The target is a restriction system protein Mrr-like N-terminal domain-containing protein from Pseudomonadota.

Target sequence: MSVTRSDLTPWILTALNDLGGEAKIVTIAKHIWDKHENDLRSAGDLFYTWQYDMRWAAMKLRQSGKLAASDDTERGRWAIKK

Starting antibody Fv, numbered sequentially along each chain: VH: DVQLQESGPSLVKPSQTLSLTCSVTGDSVTSDIWSWIRKFPGNRLEYMGYVSYLGIAYYNPSLKSRISITRDTSKNQYYLDLNSVTTEDTATYYCANLDLDYWGQGTLVTVSA VL: DIVLTQSPATLSVTPGNSVSLSCRASQSVEQFLHWYQQKSHESPRLLIKFATTRLSGIPSRFSGSGSGTDFTLSINSVETEDFGMYFCQQSFTLPVTFGGGTKLEIK

This is the structural model for those sequences.
């Protein structure tokens, strides 16, 4: 398996779309885990770091205009940019 | 309004385990990634590790098998255990969230015979 | 580990003058570089996140610039309350690492 932290960006967007466009980060993480557990378990160090790396991925998504700015949502929540 | 407060002993003997508690108020321990950081005499800061949204721990390789970070979601607390301490582990220990914009007040732990 | 080198180690300044503090990373951290102030007997206080974004409540005399490996924290018209330690920190790669700090002191 060649999963890297860059795979988290599409996974976050898919999770948010499935969850109605906005969700608690812990809920997004659970959604990703439920869909990608086998990939993550086989990902070496990423198995331990992927939830930290979700925040890197979120910054990439904000930079590309796909995720709402952090001050546009409550603490601990992410939302797709409208 | 997130607040973090460290608690635990201020003096630990060499070879013992240093155990600290961080109490989180104003936020759920599942809503962020929660860190332990320490500051040595001489102002050097070291990131020790974290416990994540789903409870996965990460440890700085410099601490390897000596460190354990756990949490209790029902108490809204997370914990540091550092095994086999030496005088070089004397530091001020802080709990903080991942973004390091919320910090506890810090607790000085002295390791001395 | 990514090493962050801060310079100078100590910076003496007369209040009212402006200063710049440097942080250099051993490899690119893009914009995942953050600045903290720590006064005596206090916890670190985040000033600037992601190289340039000042947190709410931080005075406008603080500003950050840079990307990649070279970063600067600027303080225009230093006030007496600004004296203390300043640290940079990167979040691009685990483990999180900090610079050695710059002490800002009265001249």
């Amino acid at each position: 398996m060649s999963v890297t932290r860059s795979d988290l960006t599409p996974w976050i967007l898919t999770a948010l779309n499935d969850l109605g466009g906005e969700a608690k980060i812990v809920t997004i993480a659970k959604h990703i885990w439920d869909k990608h557990e086998n990939d993550l378990r086989s990902a070496g160090d990423l198995f331990y770091t992927w939830q930290y790396d979700m925040r890197w991925a979120a910054m990439k998504l904000r930079q590309s205009g796909k995720l709402a700015a952090s001050d546009d949502t409550e603490r601990g929540r992410w939302a797709i940019k409208k | 309004d997130v607040q973090l407060q460290e608690s635990g002993p201020s003096l630990v003997k060499p070879s013992q385990t240093l155990s600290l508690t961080c109490s989180v108020t104003g936020d759920s321990v599942t809503s962020d990634i929660w860190s332990w950081i320490r500051k040595f005499p001489g102002n050097r800061l070291e990131y020790m590790g974290y416990v994540s949204y789903l409870g996965i721990a990460y440890y700085n390789p410099s601490l390897k098998s000596r460190i354990s970070i756990t949490r209790d979601t029902s108490k809204n607390q997370y914990y540091l255990d550092l095994n086999s301490v030496t005088t070089e582990d004397t530091a001020t220990y802080y709990c903080a969230n991942l973004d390091l914009d919320y910090w506890g007040q810090g607790t000085l732990v002295t390791v001395s015979a | 580990d990514i090493v962050l080198t801060q310079s100078p180690a100590t910076l003496s300044v007369t209040p009212g003058n402006s200063v710049s503090l440097s942080c250099r990373a051993s490899q690119s951290v893009e914009q995942f570089l953050h600045w903290y102030q720590q006064k005596s007997h206090e916890s670190p206080r985040l000033l600037i996140k992601f190289a340039t974004t000042r947190l709410s409540g931080i005075p406008s005399r603080f500003s950050g610039s840079g990307s990649g490996t070279d970063f600067t924290l600027s303080i225009n018209s230093v006030e007496t309350e600004d004296f203390g330690m300043y640290f940079c920190q990167q979040s691009f790669t685990l483990p999180v690492t900090f610079g050695g700090g710059t002490k800002l002191e009265i001249k």

All structures and binding changes described here are computer predictions, not laboratory measurements.

## Heavy-chain L54V and L98W

The first variant combines heavy-chain L54V and L98W. In the starting design, L54 in CDR-H2 packs against target A29, K30, W50 and Q51, and its backbone hydrogen-bonds to Q51. L98 in CDR-H3 lies against target Y52 and R55.

Predicted affinity falls sharply, so the starting design remains the running best. V54 only grazes target Q51, while W98 keeps the leucine's partners and adds target I25. Valine may be too short, or tryptophan too bulky; the pair cannot tell us which.

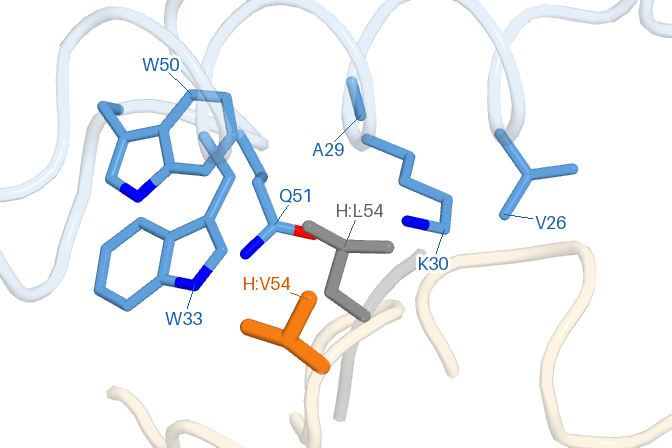
Heavy-chain L54V near target A29, K30, W50 and Q51, with the old side chain gray, the new one orange and target residues blue. Here and below, any dashes link polar atoms that lie close in one sampled model; only those that persist from model to model count as bonds in the text.

## Heavy-chain Y53L and light-chain L94A

Heavy-chain Y53L is paired with light-chain L94A. Y53 in CDR-H2 packs against target I25, V26 and Q51, hydrogen-bonds to R55, and bonds to Q51 through its backbone. L94 in CDR-L3 touches target T49 and Y52.

Relative to the running best, this variant is predicted to bind worse, and it is dropped. L53 finds no stable partner, A94 reaches only target Y52, and heavy-chain L54 loses its bond to target Q51. A loosened CDR-H2 is a plausible cause, though the alanine may contribute.

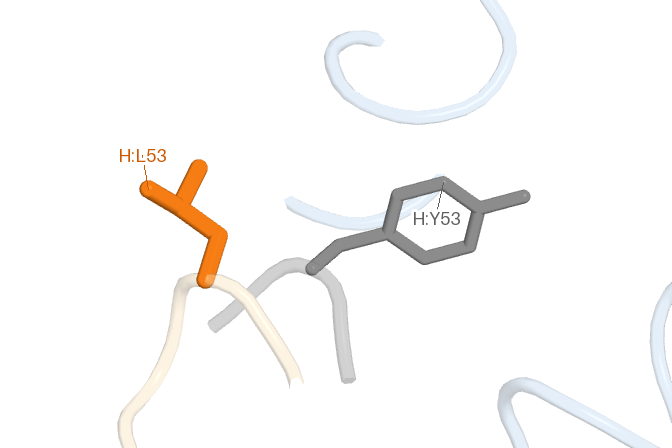
Heavy-chain Y53L, with the old binder laid onto the new pose and no target residue close enough to draw.

## Light-chain Q31M

Light-chain Q31M changes a CDR-L1 residue that only brushes target Q63.

Calculations indicate that the edit is about neutral toward complex formation, and it is not kept. M31 skims target M59 and Q63, probably burying too little of its hydrophobic surface to matter.

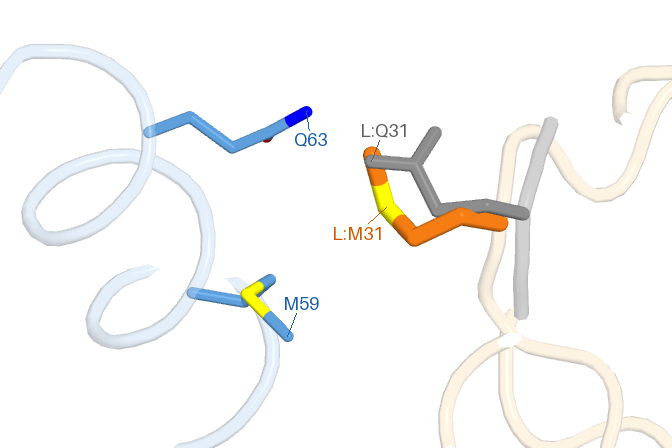
Light-chain Q31M with target M59 and Q63.

## Heavy-chain Y102H

Heavy-chain Y102H replaces a CDR-H3 tyrosine that rests against R75, in a target loop.

Benchmarked against the running best, the variant ranks about equally for predicted binding, and tyrosine stays. The smaller histidine ring hardly reaches target R75. This packing seems dispensable, perhaps because heavy-chain D27 and D32 already hold that arginine through salt bridges.

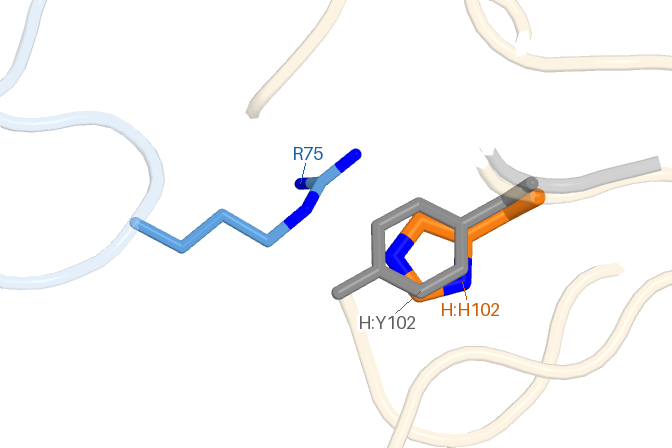
Heavy-chain Y102H with target R75.

## Light-chain F92Y

Light-chain F92Y adds a hydroxyl to a ring in CDR-L3. F92 packs against target W56, and its backbone hydrogen-bonds to target R5.

Predicted affinity rises, and this variant becomes the running best. Y92 keeps the backbone bond, but its packing on target W56 is not seen in this model. A more polar ring could suit a partly exposed site, although the contacts do not explain the gain.

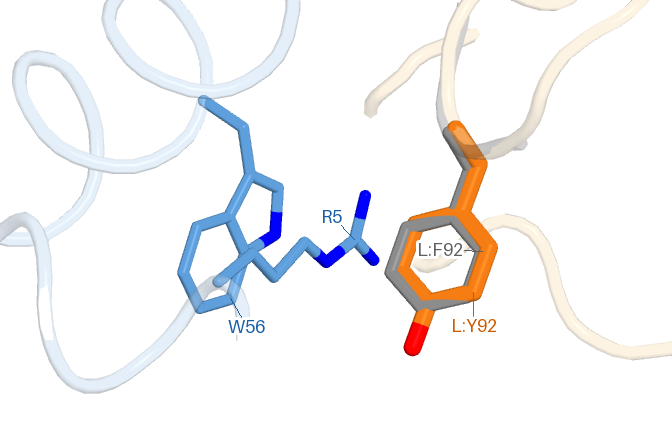
Light-chain F92Y with target R5 and W56.

## Heavy-chain Y58F

Heavy-chain Y58F removes the hydroxyl from a CDR-H2 residue that leans on target T49.

The variant is expected to bind about as well as the running best and is not adopted. F58 makes the same contact, which suggests that the hydroxyl adds little.

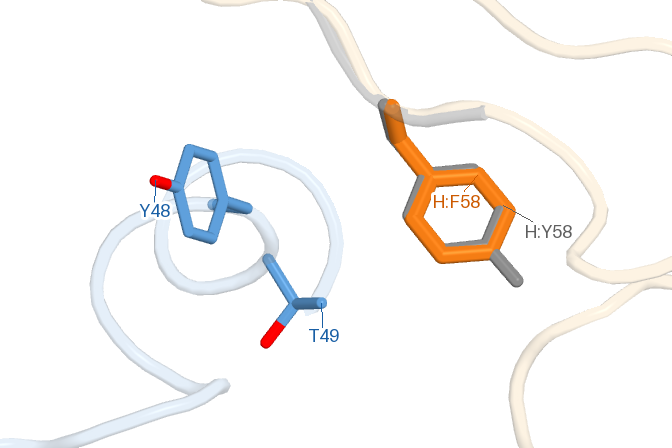
Heavy-chain Y58F with target Y48 and T49.

## Light-chain F32S

Light-chain F32S takes away a CDR-L1 ring that lies against target W56 and M59.

Calculations show little effect on complex formation, and phenylalanine stays. S32 makes only a glancing contact with target M59. A ring on a hydrophobic patch looks important, yet this one appears to contribute little.

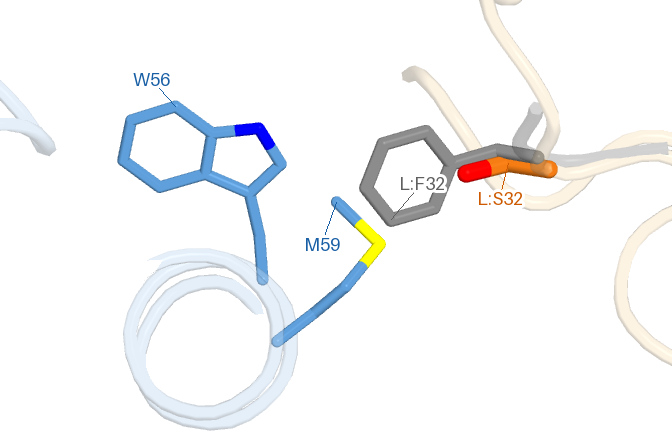
Light-chain F32S with target W56 and M59.

## Light-chain L94E

Light-chain L94E puts a negative charge where leucine packs against target T49 and Y52.

The variant ranks below the running best for predicted binding and is discarded. E94 keeps the same partners but sits close to target D53, so repulsion between carboxylates is a likely cause. Heavy-chain Y50 also loses its hydrogen bond to the backbone of target Y48.

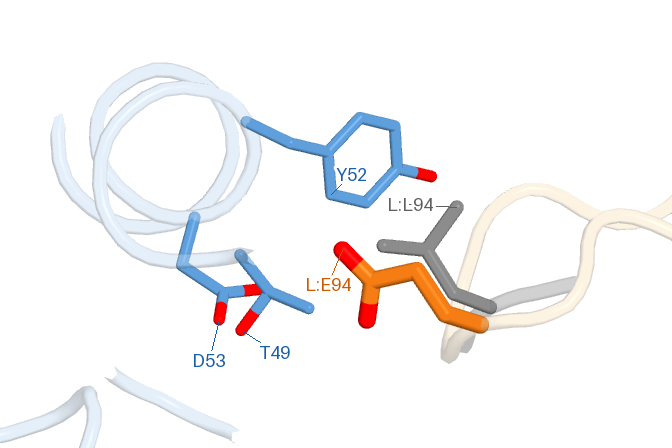
Light-chain L94E with target T49, Y52 and D53.

## Heavy-chain I33F

Heavy-chain I33F enlarges a CDR-H1 residue that sits against target Q51 and Y52.

Predicted affinity drops steeply, and isoleucine is retained. F33 touches the same residues, while neighboring heavy-chain D32 loses its salt bridge to target R55. The rigid ring probably does not fit this central space and disturbs its surroundings.

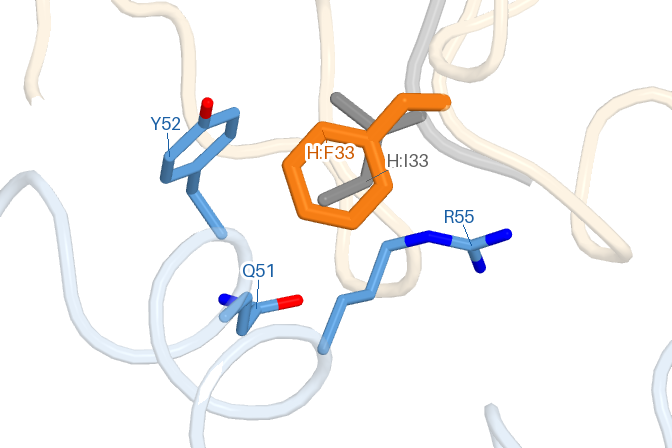
Heavy-chain I33F with target Q51, Y52 and R55.

## Heavy-chain Y50L and light-chain S91T

Heavy-chain Y50L comes with light-chain S91T. Y50 in CDR-H2 packs against target Y52 and hydrogen-bonds to the backbone of target Y48. S91 in CDR-L3 bonds to target Y52 through its own backbone.

The pair is predicted to bind much like the running best, and neither edit is kept. L50 still packs on target Y52 but cannot make the bond to Y48, which seems to be optional. T91 preserves its backbone bond, an interaction that needs no particular side chain.

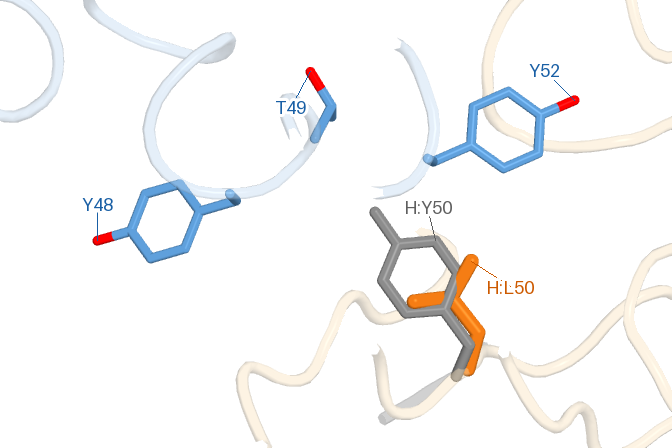
Heavy-chain Y50L with target Y48, T49 and Y52.

## Heavy-chain L54N and light-chain F32P

Heavy-chain L54N is combined with light-chain F32P. L54 occupies the patch formed by target A29, K30, W50 and Q51, while F32 covers target W56 and M59.

Calculations indicate that the pair strongly disfavors complex formation, and it is set aside. N54 hydrogen-bonds to target Q51 but gives up the leucine's packing, and P32 touches only target M59. Farther away, heavy-chain D27 and D32 lose salt bridges to target R75 and R55, respectively.

Since light-chain F32S is tolerated, suspicion falls on the polar asparagine. However, proline restricts the backbone as serine does not, so it could also be responsible.

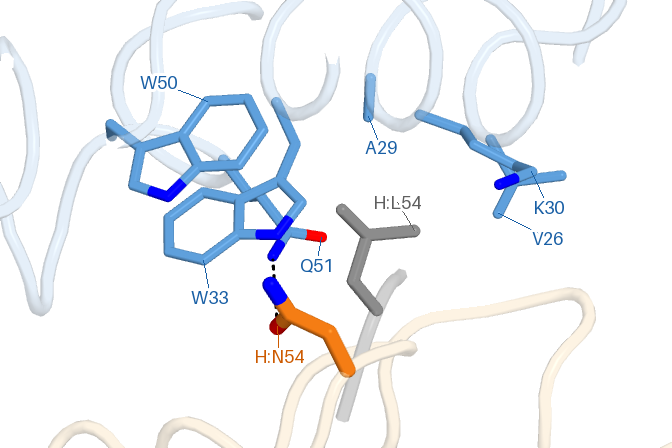
Heavy-chain L54N with target A29, K30, W50 and Q51.

## Light-chain V96W

Light-chain V96W places a large ring system in CDR-L3, where valine makes slight contact with target Y52 in the running best.

The variant ranks far lower for predicted binding, so valine stays. W96 does pack against target Y52, but heavy-chain L54 loses target K30 and heavy-chain Y58 loses target T49. The extra bulk probably shifts the target away from CDR-H2, so a closer local contact comes at a cost elsewhere.

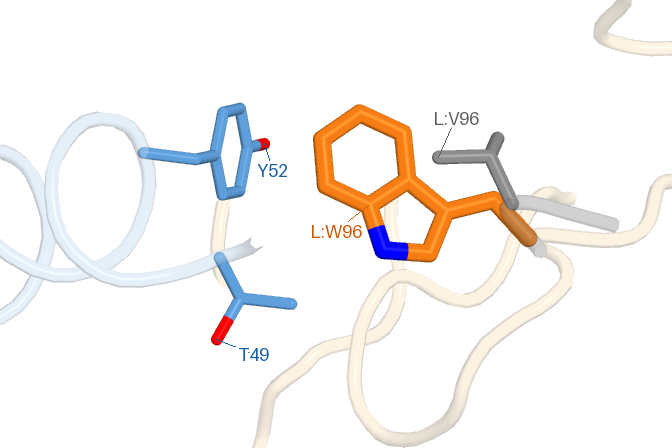
Light-chain V96W with target T49 and Y52, the old binder laid onto the new pose.

## Heavy-chain S31E and light-chain Q31N

Heavy-chain S31E in CDR-H1 accompanies light-chain Q31N in CDR-L1. The serine just grazes target G76, and the glutamine target Q63.

Predicted affinity increases, and both edits join light-chain F92Y in the running best. E31 packs against target K24 and forms a salt bridge with it, while N31 remains in faint contact with target Q63. The new charge pair is the likelier source of the gain, though neither edit is tested alone.

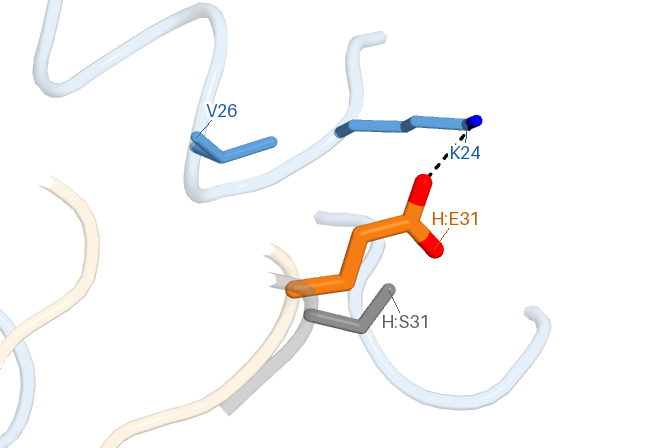
Heavy-chain S31E with target K24 and V26.

## Heavy-chain S52G and L54E

Heavy-chain S52G and L54E both alter CDR-H2. S52 packs against target Q51 and hydrogen-bonds to it. L54 now touches target W33 as well as A29, K30, W50 and Q51.

The variant is expected to bind worse than the running best and is not carried forward. G52 scarcely meets target Q51, and E54 makes no lasting contact, even with positively charged target K30. The site seems to prefer hydrophobic packing to a charge, but the lost serine bond may also matter.

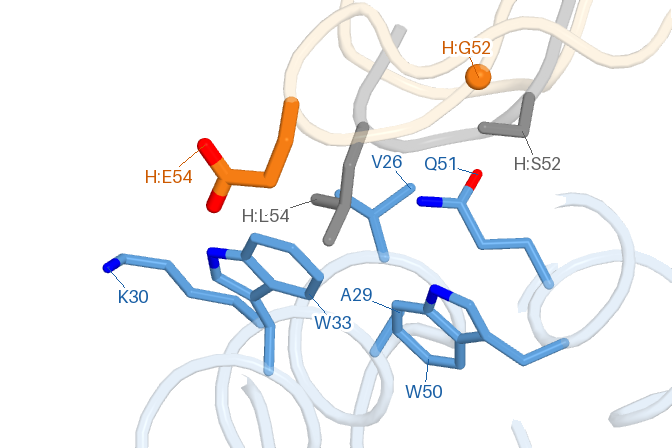
Heavy-chain L54E and S52G with target A29, K30, W33, W50 and Q51.

## Light-chain L94F and V96M

Light-chain L94F and V96M enlarge two CDR-L3 residues. Both originals touch target Y52, and L94 also touches target T49.

Calculations find the pair roughly neutral toward complex formation, so the running best is unchanged. F94 and M96 both pack against target Y52, although F94 does not contact T49. Phenylalanine avoids the charge conflict seen with glutamate, and flexible methionine may fit where tryptophan cannot.

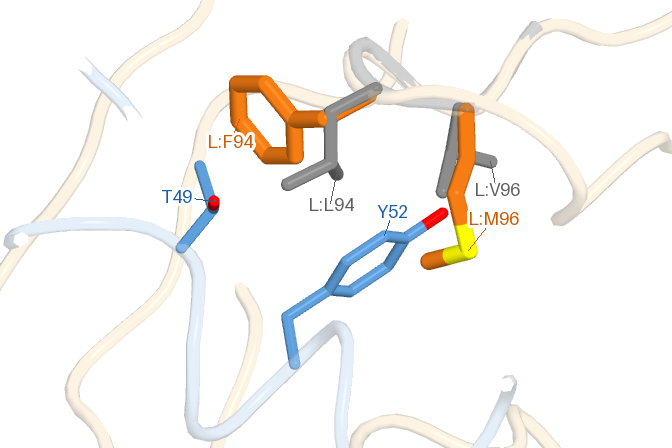
Light-chain L94F and V96M with target T49 and Y52.

## Heavy-chain L98S

Heavy-chain L98S puts a small polar residue where leucine packs against target Y52 and R55.

The variant ranks higher for predicted binding and becomes the running best. S98 still packs against target R55 and now hydrogen-bonds to it, while heavy-chain I33 regains a contact with target Y52 that disappeared when the position 31 edits came in. A hydroxyl probably suits the charged arginine better than leucine does, and the smaller size may relieve crowding. This would also fit the poor result with heavy-chain L98W, though that edit is never isolated.

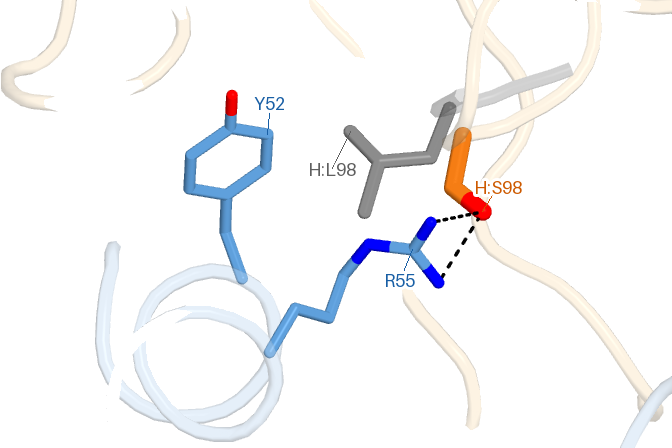
Heavy-chain L98S with target Y52 and R55.

## The resulting design

The overall best design carries heavy-chain S31E and L98S with light-chain Q31N and F92Y, and it is predicted to bind far better than the start. In its confidently modelled interface, light-chain N31 hydrogen-bonds to target Q63 and light-chain Y92 packs against target W56.

Final sequence: VH: DVQLQESGPSLVKPSQTLSLTCSVTGDSVTEDIWSWIRKFPGNRLEYMGYVSYLGIAYYNPSLKSRISITRDTSKNQYYLDLNSVTTEDTATYYCANSDLDYWGQGTLVTVSA VL: DIVLTQSPATLSVTPGNSVSLSCRASQSVENFLHWYQQKSHESPRLLIKFATTRLSGIPSRFSGSGSGTDFTLSINSVETEDFGMYFCQQSYTLPVTFGGGTKLEIK

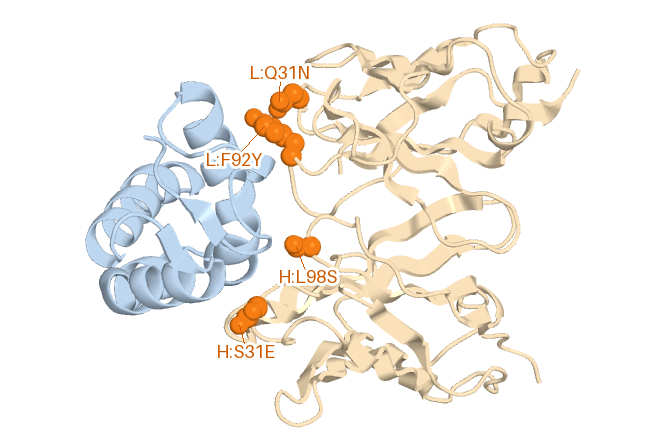
The whole final complex, with the target pale blue, the binder pale orange and side chains that differ from the start as orange spheres.

## What this target wants

The predictions favor a close fit around target Q51 and Y52, with heavy-chain I33 and light-chain V96 as modestly sized hydrophobic residues. CDR-H2 appears to anchor the interface: heavy-chain S52 bonds to target Q51, Y53 spans target I25, V26 and R55, and L54 fills the patch by target A29, W33 and W50. Every variant that changes these three residues fares worse, though each carries a second edit.

Around this core, the predictions favor polar partners for the target's positive charges. Heavy-chain E31 pairs with target K24, and a small hydroxyl-bearing residue at heavy-chain 98 joins heavy-chain D99 on target R55. Heavy-chain D27 and D32 meet target R75, and light-chain E30 meets target K60, but these acids are never edited. Tyrosine is preferred to phenylalanine at light-chain 92, while heavy-chain 50, 58 and 102 and light-chain 32 tolerate at least some change.

The predictions argue against large rings at heavy-chain 33 and light-chain 96, and against an acid at light-chain 94, where a hydrophobic residue better suits the surface beside target D53. More tentatively, they disfavor shortening heavy-chain L54 or making it polar.